# Walking a nanobody across a zinc ribbon protein, one trial at a time

The target is a zinc ribbon domain-containing protein from an unclassified Spiroplasma.

Target sequence: MSDGNKNYKKCQSCALAINNDKNRGTNEDGTLSAKYCWHCYKNGQFTQPNINCDEMQQISFSFFKKQHPIKAFFFRKSYFKAIAKLSRWMDKNK

Starting nanobody, numbered sequentially along the chain: EVQLVESGGGLVQAGGSLRLFCAASGFTLDFYAMAWLRQAPGKRREWVALITIFGGTEYADSVKDRFTISRDNAKNTVSLQMNSLKPEDTAIYFCARDNNRGYDLWGQGTQVTVSS

This is the structural model for those sequences.
Amino acid sequence: MSDGNKNYKKCQSCALAINNDKNRGTNEDGTLSAKYCWHCYKNGQFTQPNINCDEMQQISFSFFKKQHPIKAFFFRKSYFKAIAKLSRWMDKNK
Amino acid sequence: EVQLVESGGGLVQAGGSLRLFCAASGFTLDFYAMAWLRQAPGKRREWVALITIFGGTEYADSVKDRFTISRDNAKNTVSLQMNSLKPEDTAIYFCARDNNRGYDLWGQGTQVTVSS
Repeated sequence: MSDGNKNYKKCQSCALAINNDKNRGTNEDGTLSAKYCWHCYKNGQFTQPNINCDEMQQISFSFFKKQHPIKAFFFRKSYFKAIAKLSRWMDKNK
Repeated sequence: EVQLVESGGGLVQAGGSLRLFCAASGFTLDFYAMAWLRQAPGKRREWVALITIFGGTEYADSVKDRFTISRDNAKNTVSLQMNSLKPEDTAIYFCARDNNRGYDLWGQGTQVTVSS
């Protein structure tokens, strides 16, 4: 049984912190998403369903860079790797 | 001095197009989801469109495929392109800052009137 409990601390699409419930997205039934933030996921659907991992890495990093420019300068590569490990992007079934 | 100012409203014939603009001052739009809402005479204010910080969009069913929300973070503006306008689109249109719990900043509104 897949367990969709509220145990994720970061959005599994963009890495935004979601341990605060106000940042969570919503499932189709209106309940809070266990996995995704509200910028990425609303009413059971991704707000950008056709975006790929490379595009999400660029967008999410640009947001991170504006908030934390010094960390972004030093940790760009590890940030990109962290995005690629999020569960939205890890399902590589061809 | 944090404010939103809408512009671009006016009178247009049914089937026509109009583009609304929302200019933010006192804060940068980069970190905020933004929405358009509207209120027709005698009706409740209704949500029209949302644009997230990453450019994801969502639309009310009544405007889907006719309206397009977009953001220009460099100009600190959000816009709403409205095509194929109908008399039922007549309303005051409001730009608002969406914090996922509600709207914590509103513009004054801009009137859109669609004549048949």

Nobody has measured binding here; the structures and the verdicts of better or worse are all computed predictions.

## Trial 1: I53N

Ile53 sits in CDR2 of the nanobody, where its greasy side chain rests against His39 and Phe63 of the target. The substitution swaps it for Asn, similar in size but polar. The variant ranks far worse, and the template stays as it was. The model offers no reliable placement for Asn53, so there are no new contacts to read. A likely reason is that a polar amide is a poor replacement for a hydrophobic side chain beside Phe63.

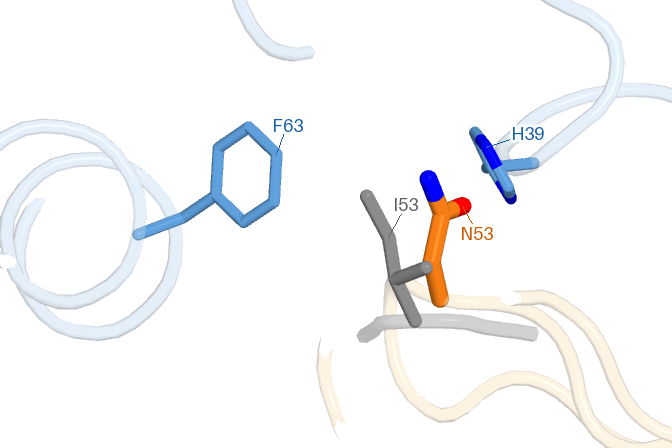
I53N, with the variant laid onto the earlier design's pose: old side chain in gray, new one in orange, and target residues His39 and Phe63 in blue. Only one of the repeated predictions is pictured each time, with dashes for its possible hydrogen bonds; some don't hold up in repeat predictions, and the text doesn't count them.

## Trial 2: N100Y

Asn100 is in CDR3. Its side chain hydrogen-bonds to the backbone of the target's Lys22 and also touches the target's Trp38. Tyr puts a much larger aromatic ring at this position. The substitution is predicted to destabilize the complex severely, so Asn100 stays. Tyr100 has no dependable modelled position. Its bulk probably does not fit where the compact Asn did, though without a trusted structure this remains a guess.

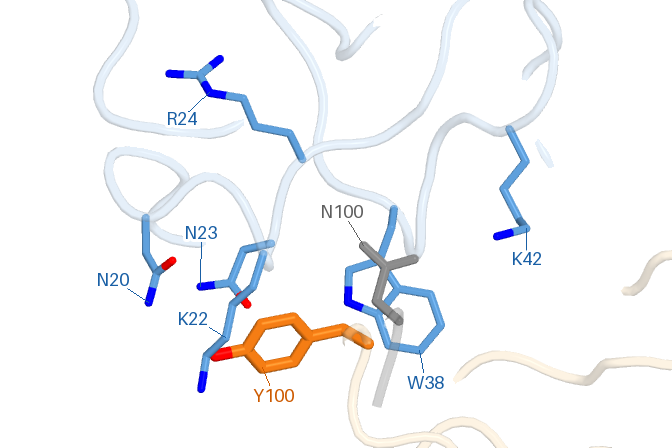
N100Y laid onto the earlier design's pose, with Lys22, Arg24 and Trp38 among the target residues drawn.

## Trial 3: L50E/F54L

Both substitutions are in CDR2. Leu50 lies against the target's Lys42. Phe54 reaches Cys14, Ile59 and Phe63 of the target, while its backbone hydrogen-bonds to Gln48. The pair is expected to be a far weaker binder, and the template is kept. Neither new side chain is placed with confidence. Glu near Lys42 might have looked attractive on charge alone, so the result is not readily explained, and nothing here says which substitution matters more.

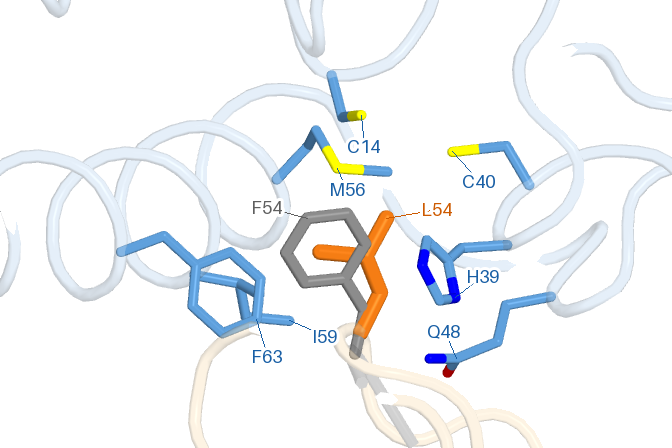
The F54L part of the trial, shown with target residues Cys14, Gln48, Ile59 and Phe63 among others.

## Trial 4: E58Q/N99I

Glu58, at the end of CDR2, touches the target's Lys42. Asn99, in CDR3, only grazes Trp38. This double variant ranks better and becomes the template, carrying Gln58 and Ile99 forward. The side chain of Gln58 now hydrogen-bonds to the backbone of Lys42 and also touches the target's Thr47, while Ile99 still does little more than brush Trp38. The new contacts are all at position 58, which hints at its importance, but the two substitutions arrived together and cannot yet be separated.

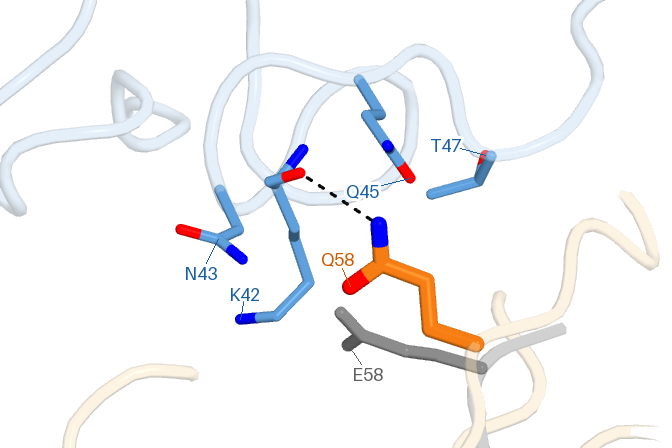
E58Q beside target residues Lys42, Asn43, Gln45 and Thr47.

## Trial 5: G56F

Gly56, in CDR2, has no side chain beyond a hydrogen and makes only slight contact with the target's Thr47 and Gln48. Phe fills that space with a large ring. The variant ranks worse, and Gly56 remains. Phe56 does gain contacts, touching Thr47, Gln48, Ile51, Met56 and Ile59 of the target. Yet three hydrogen bonds vanish nearby: from Thr52 to the backbone of His39, from the backbone of Phe54 to Gln48, and between the backbones of the nanobody's Thr57 and the target's Thr47. The bulky ring may disturb the loop that makes them.

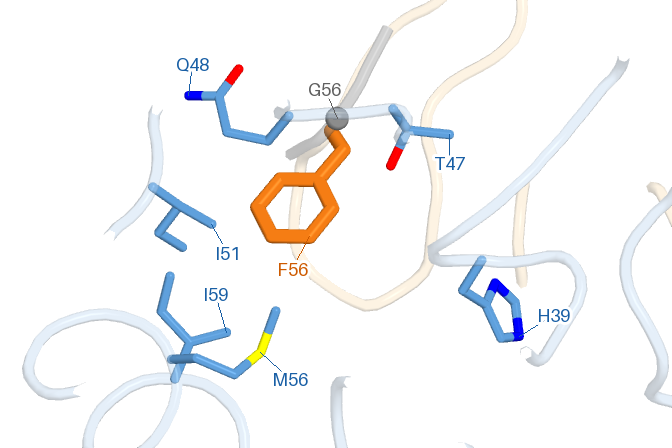
G56F with target residues His39, Thr47, Gln48, Ile51, Met56 and Ile59.

## Trial 6: Q58E

This substitution returns position 58 to Glu while leaving Ile99 in place. Gln58 has been hydrogen-bonding to the backbone of the target's Lys42 and touching Lys42 and Thr47. The change is predicted to destabilize the complex, so Gln58 stays. Glu58 forms a salt bridge with Lys42, but the hydrogen bond and the Thr47 contact are gone. Burying a charge may cost more than the salt bridge repays. With Ile99 present, then, the predictions prefer Gln to Glu here.

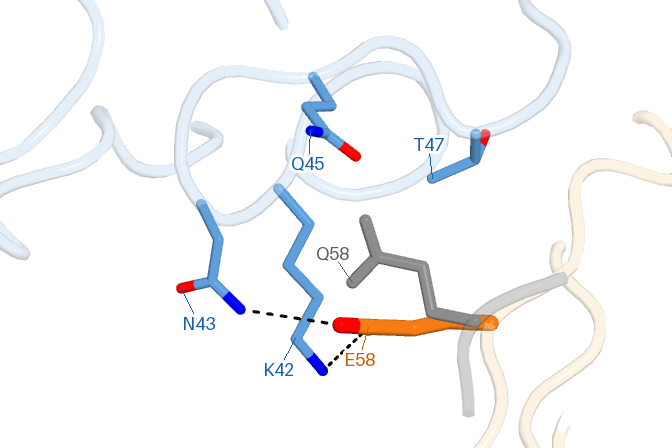
Q58E beside target residues Lys42, Asn43, Gln45 and Thr47.

## Trial 7: F31W/F54Q/N100Y

Three positions change at once. Phe31, in CDR1, lies against Phe63, Lys66 and Gln67 of the target. Phe54 touches Cys14, Leu16, His39, Cys40, Ile59 and Phe63, with its backbone bonded to Gln48. The side chain of Asn100 hydrogen-bonds to the backbones of Lys22 and Arg24 and touches Trp38. The triple variant is expected to be a far weaker binder, and none of it is carried forward. No new side chain has a trustworthy position. N100Y alone fared just as badly in an earlier template, so it may contribute heavily, but the other two cannot be judged.

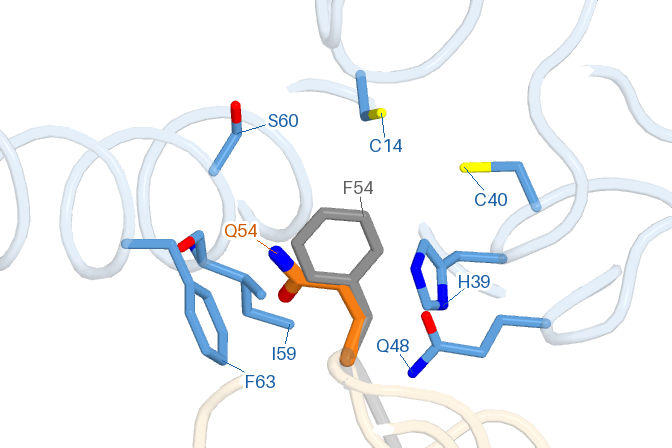
The F54Q part of the trial, laid onto the earlier design's pose, with Cys14, His39, Ile59 and Phe63 among the target residues drawn.

## Trial 8: Q58M

Gln58 still bonds through its side chain to the backbone of the target's Lys42 and touches Lys42 and Thr47. Met is similar in length but nonpolar. The variant ranks better, so Met58 joins the template. It keeps both neighbors, Lys42 and Thr47, and gives up the hydrogen bond. Perhaps a flexible, uncharged, greasy side chain gains enough from those contacts to offset the loss.

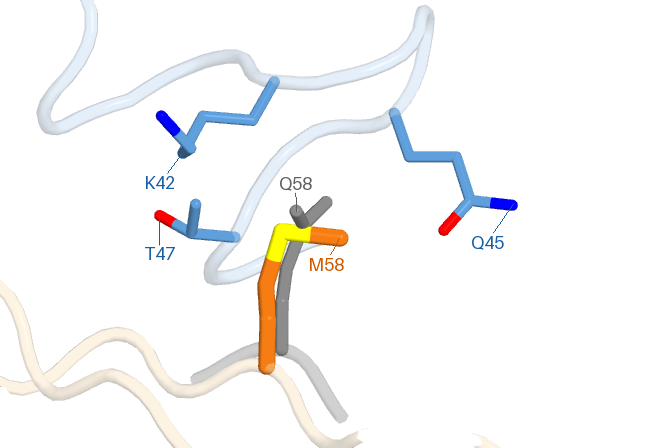
Q58M beside target residues Lys42, Gln45 and Thr47.

## Trial 9: L50N/G56T

Leu50 touches the target's Lys42, and Gly56 lightly meets Thr47 and Gln48. Here the first becomes polar and the second gains a branched side chain. The combination ranks far worse, leaving the template unchanged. Neither Asn50 nor Thr56 can be placed with confidence. Added bulk at 56 is a plausible problem, since Phe was also unfavorable there, but the loss of Leu50 could matter as much.

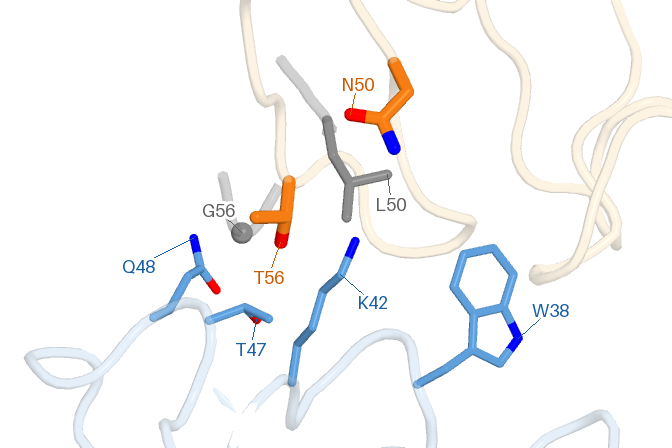
G56T and L50N with target residues Trp38, Lys42, Thr47 and Gln48.

## Trial 10: F54M/G56Y

Phe54 keeps its broad contact with Cys14, Leu16, His39, Cys40, Ile59 and Phe63 of the target, plus its backbone bond to Gln48; Gly56 still only skims Thr47 and Gln48. Met and Tyr replace them. This pair is predicted to destabilize the complex strongly, and both substitutions are dropped. The model settles on no reliable position for either. Tyr56 again puts a large side chain where Gly sat, which may be the trouble, though Met54 cannot be cleared.

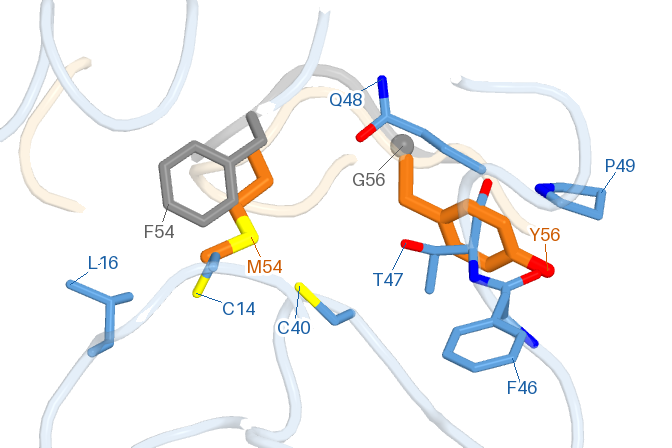
F54M and G56Y laid onto the earlier design's pose, with Cys14, Leu16, Thr47 and Gln48 among the target residues drawn.

## Trial 11: G55S/N100Q

Gly55, in CDR2, has slight contact with the target's Gln48. Asn100 bonds through its side chain to the backbones of Lys22 and Arg24 and touches Trp38. Gln100 would be one carbon longer. The double variant ranks worse, so the template holds. Ser55 meets Gln48 as lightly as Gly did. Gln100 keeps Trp38 and the bond to Arg24 but loses the one to Lys22. That loss may explain the drop, although Ser55 is not ruled out.

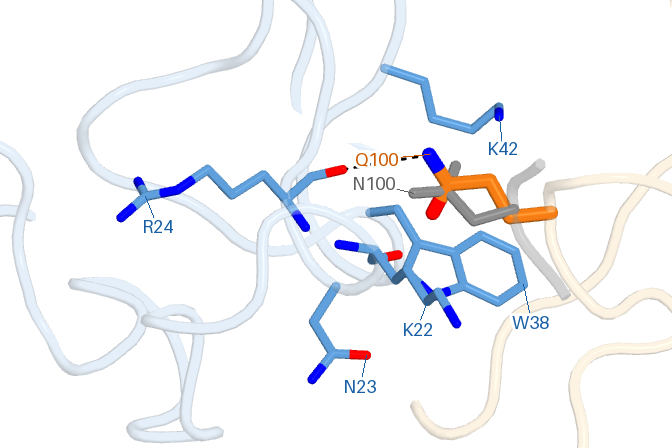
The N100Q part of the trial, with target residues Lys22, Asn23, Arg24, Trp38 and Lys42.

## Trial 12: I99Y

Ile99 has only marginal contact with the target's Trp38. Tyr is larger and carries a hydroxyl. The substitution is expected to give a far weaker binder, and Ile99 is retained. Tyr99 gains nothing of note at Trp38. Elsewhere, the bond from Thr52 to the His39 backbone, the backbone pairing of Thr57 with the target's Thr47, and the contact of Phe54 with Leu16 all disappear. Extra bulk may shift the nanobody slightly, but its own contacts do not explain so large a drop.

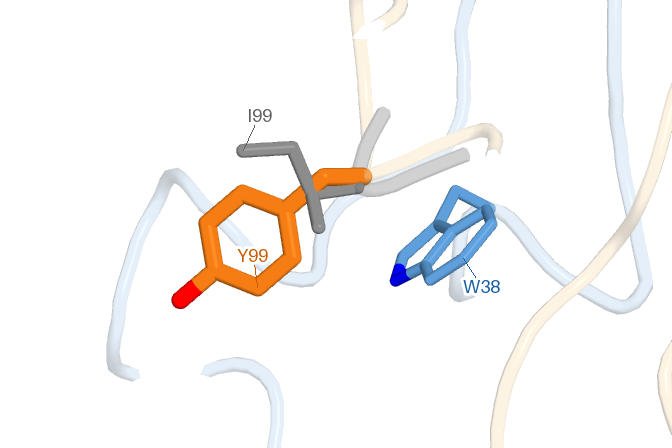
I99Y beside the target's Trp38.

## Trial 13: F54L

Phe54 now changes alone, from a ring to a smaller, still hydrophobic side chain. It has been touching Cys14, Leu16, His39, Cys40, Ile59 and Phe63 of the target. The variant ranks better, and Leu54 enters the template. It keeps Cys14, Ile59, Phe63 and the backbone bond to Gln48, while releasing Leu16, His39 and Cys40. Fewer contacts would not by themselves predict a gain; a smaller side chain may simply fit with less strain.

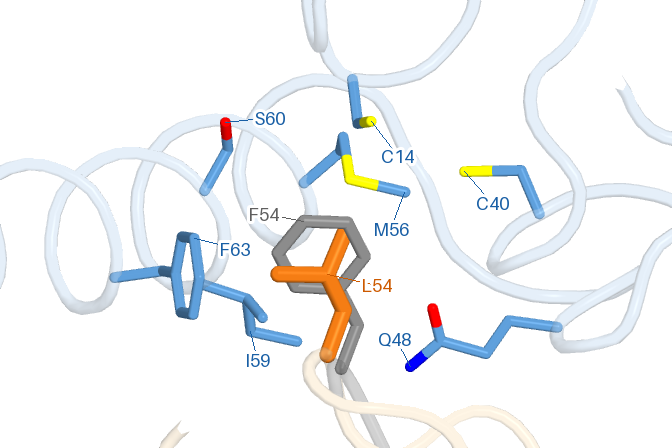
F54L with Cys14, Gln48, Ile59 and Phe63 among the target residues drawn.

## Trial 14: T52Y

Thr52, in CDR2, touches the target's His39 and hydrogen-bonds through its side chain to that residue's backbone. Tyr brings an aromatic ring instead. The variant ranks far worse, and Thr52 stays. Tyr52 reaches Trp38, His39 and Thr47, but the hydrogen bond is lost, and the neighboring Leu50 no longer touches Lys42. The ring may be crowding Leu50.

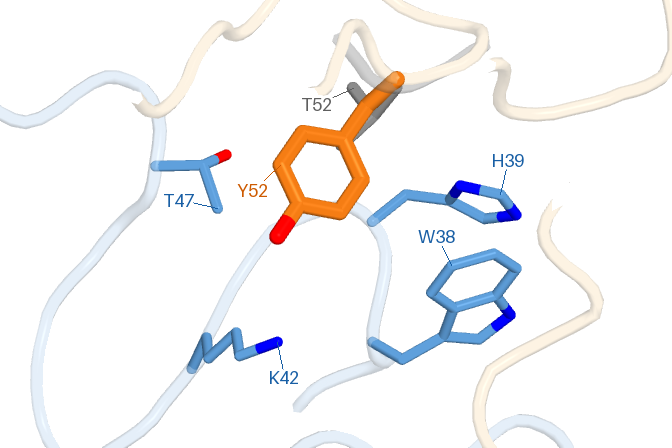
T52Y with target residues Trp38, His39, Lys42 and Thr47.

## Trial 15: L50P/N100R

Leu50 rests on the target's Lys42, and Asn100 holds the backbones of Lys22 and Arg24 while touching Trp38. Pro is rigid; Arg is long and positively charged. Together they are predicted to destabilize the complex greatly, so neither is kept. Both lack a reliable modelled position. Arg100 would bring positive charge toward Lys22 and Arg24, a possible source of repulsion, but the share owed to Pro50 is unknown.

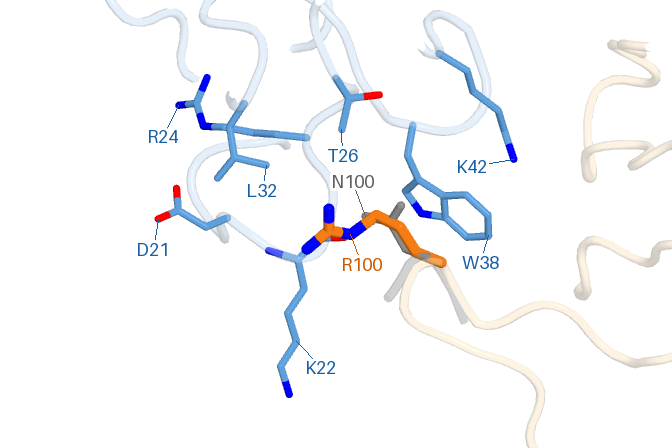
The N100R part of the trial, with Lys22, Arg24 and Trp38 among the target residues drawn.

## Trial 16: L50E/T52Y/I99M

Leu50 touches Lys42, Thr52 touches His39 and bonds to its backbone, and Ile99 grazes Trp38. All three change together. The triple variant ranks better and replaces the template. Tyr52 contacts Trp38, His39 and Thr47 of the target; Glu50 and Met99 each make only faint contact with Trp38; and the backbone of Ile53 gains a hydrogen bond to His39. Since T52Y alone fared far worse in this same template, its partners must matter. Glu50 may leave the ring more room than Leu50 did, but Met99 could also be helping.

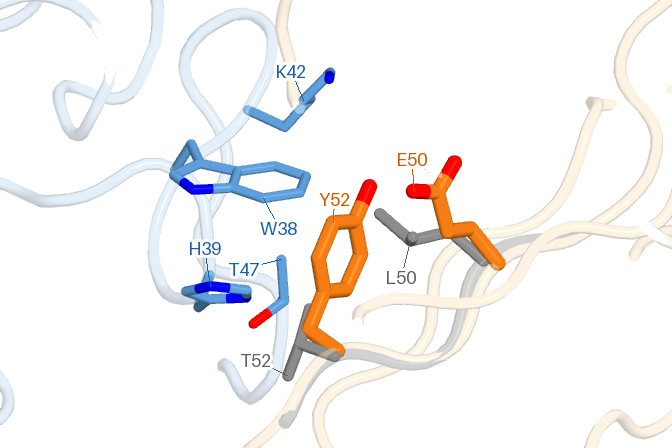
T52Y and L50E with target residues Trp38, His39, Lys42 and Thr47.

## The final design

The best design overall is the one from trial 16, predicted to be a far stronger binder than the start. It differs by L50E, T52Y, F54L, E58M and N99M.

Final nanobody: EVQLVESGGGLVQAGGSLRLFCAASGFTLDFYAMAWLRQAPGKRREWVAEIYILGGTMYADSVKDRFTISRDNAKNTVSLQMNSLKPEDTAIYFCARDMNRGYDLWGQGTQVTVSS

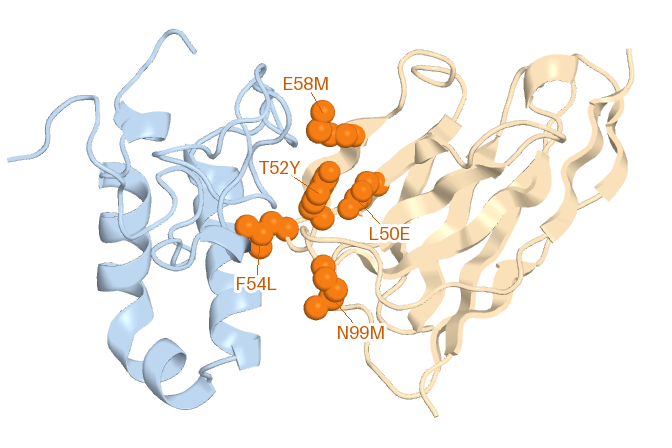
The whole final complex, with the target in pale blue, the nanobody in pale orange, and side chains that differ from the start as orange spheres.

## What this target wants from a binder

The predictions favor a hydrophobic center in CDR2. Ile53 belongs against His39 and Phe63, where Asn is strongly disfavored. Position 54 favors Leu over Phe, facing Cys14, Ile59 and Phe63; Gln and Met appeared there only in failed combinations.

Near Lys42 and Thr47, position 58 favors a neutral side chain, with Met ahead of Gln and Gln ahead of Glu. A salt bridge is not automatically a gain.

In CDR3, a compact Asn100 suits the backbones of Lys22 and Arg24 beside Trp38. Tyr alone is far worse, and Gln and Arg did poorly in company. Position 99 disfavors Tyr; Ile and Met appear acceptable, though neither was isolated against the original Asn.

Gly56 is best left small: Phe is worse alone, and Thr and Tyr were part of failed pairs. Positions 50 and 52 should be considered together, because Tyr52 is unfavorable beside Leu50 yet works alongside Glu50 and Met99.

Some contacts were never tested alone and are reasonable to keep: Asp30 with Lys66, Phe31 with Phe63, Lys66 and Gln67, Ala33 and Asp98 with Trp38, and Arg101 with Lys22. Above all, avoid bulk or charge that adds contacts at the expense of the surrounding fit.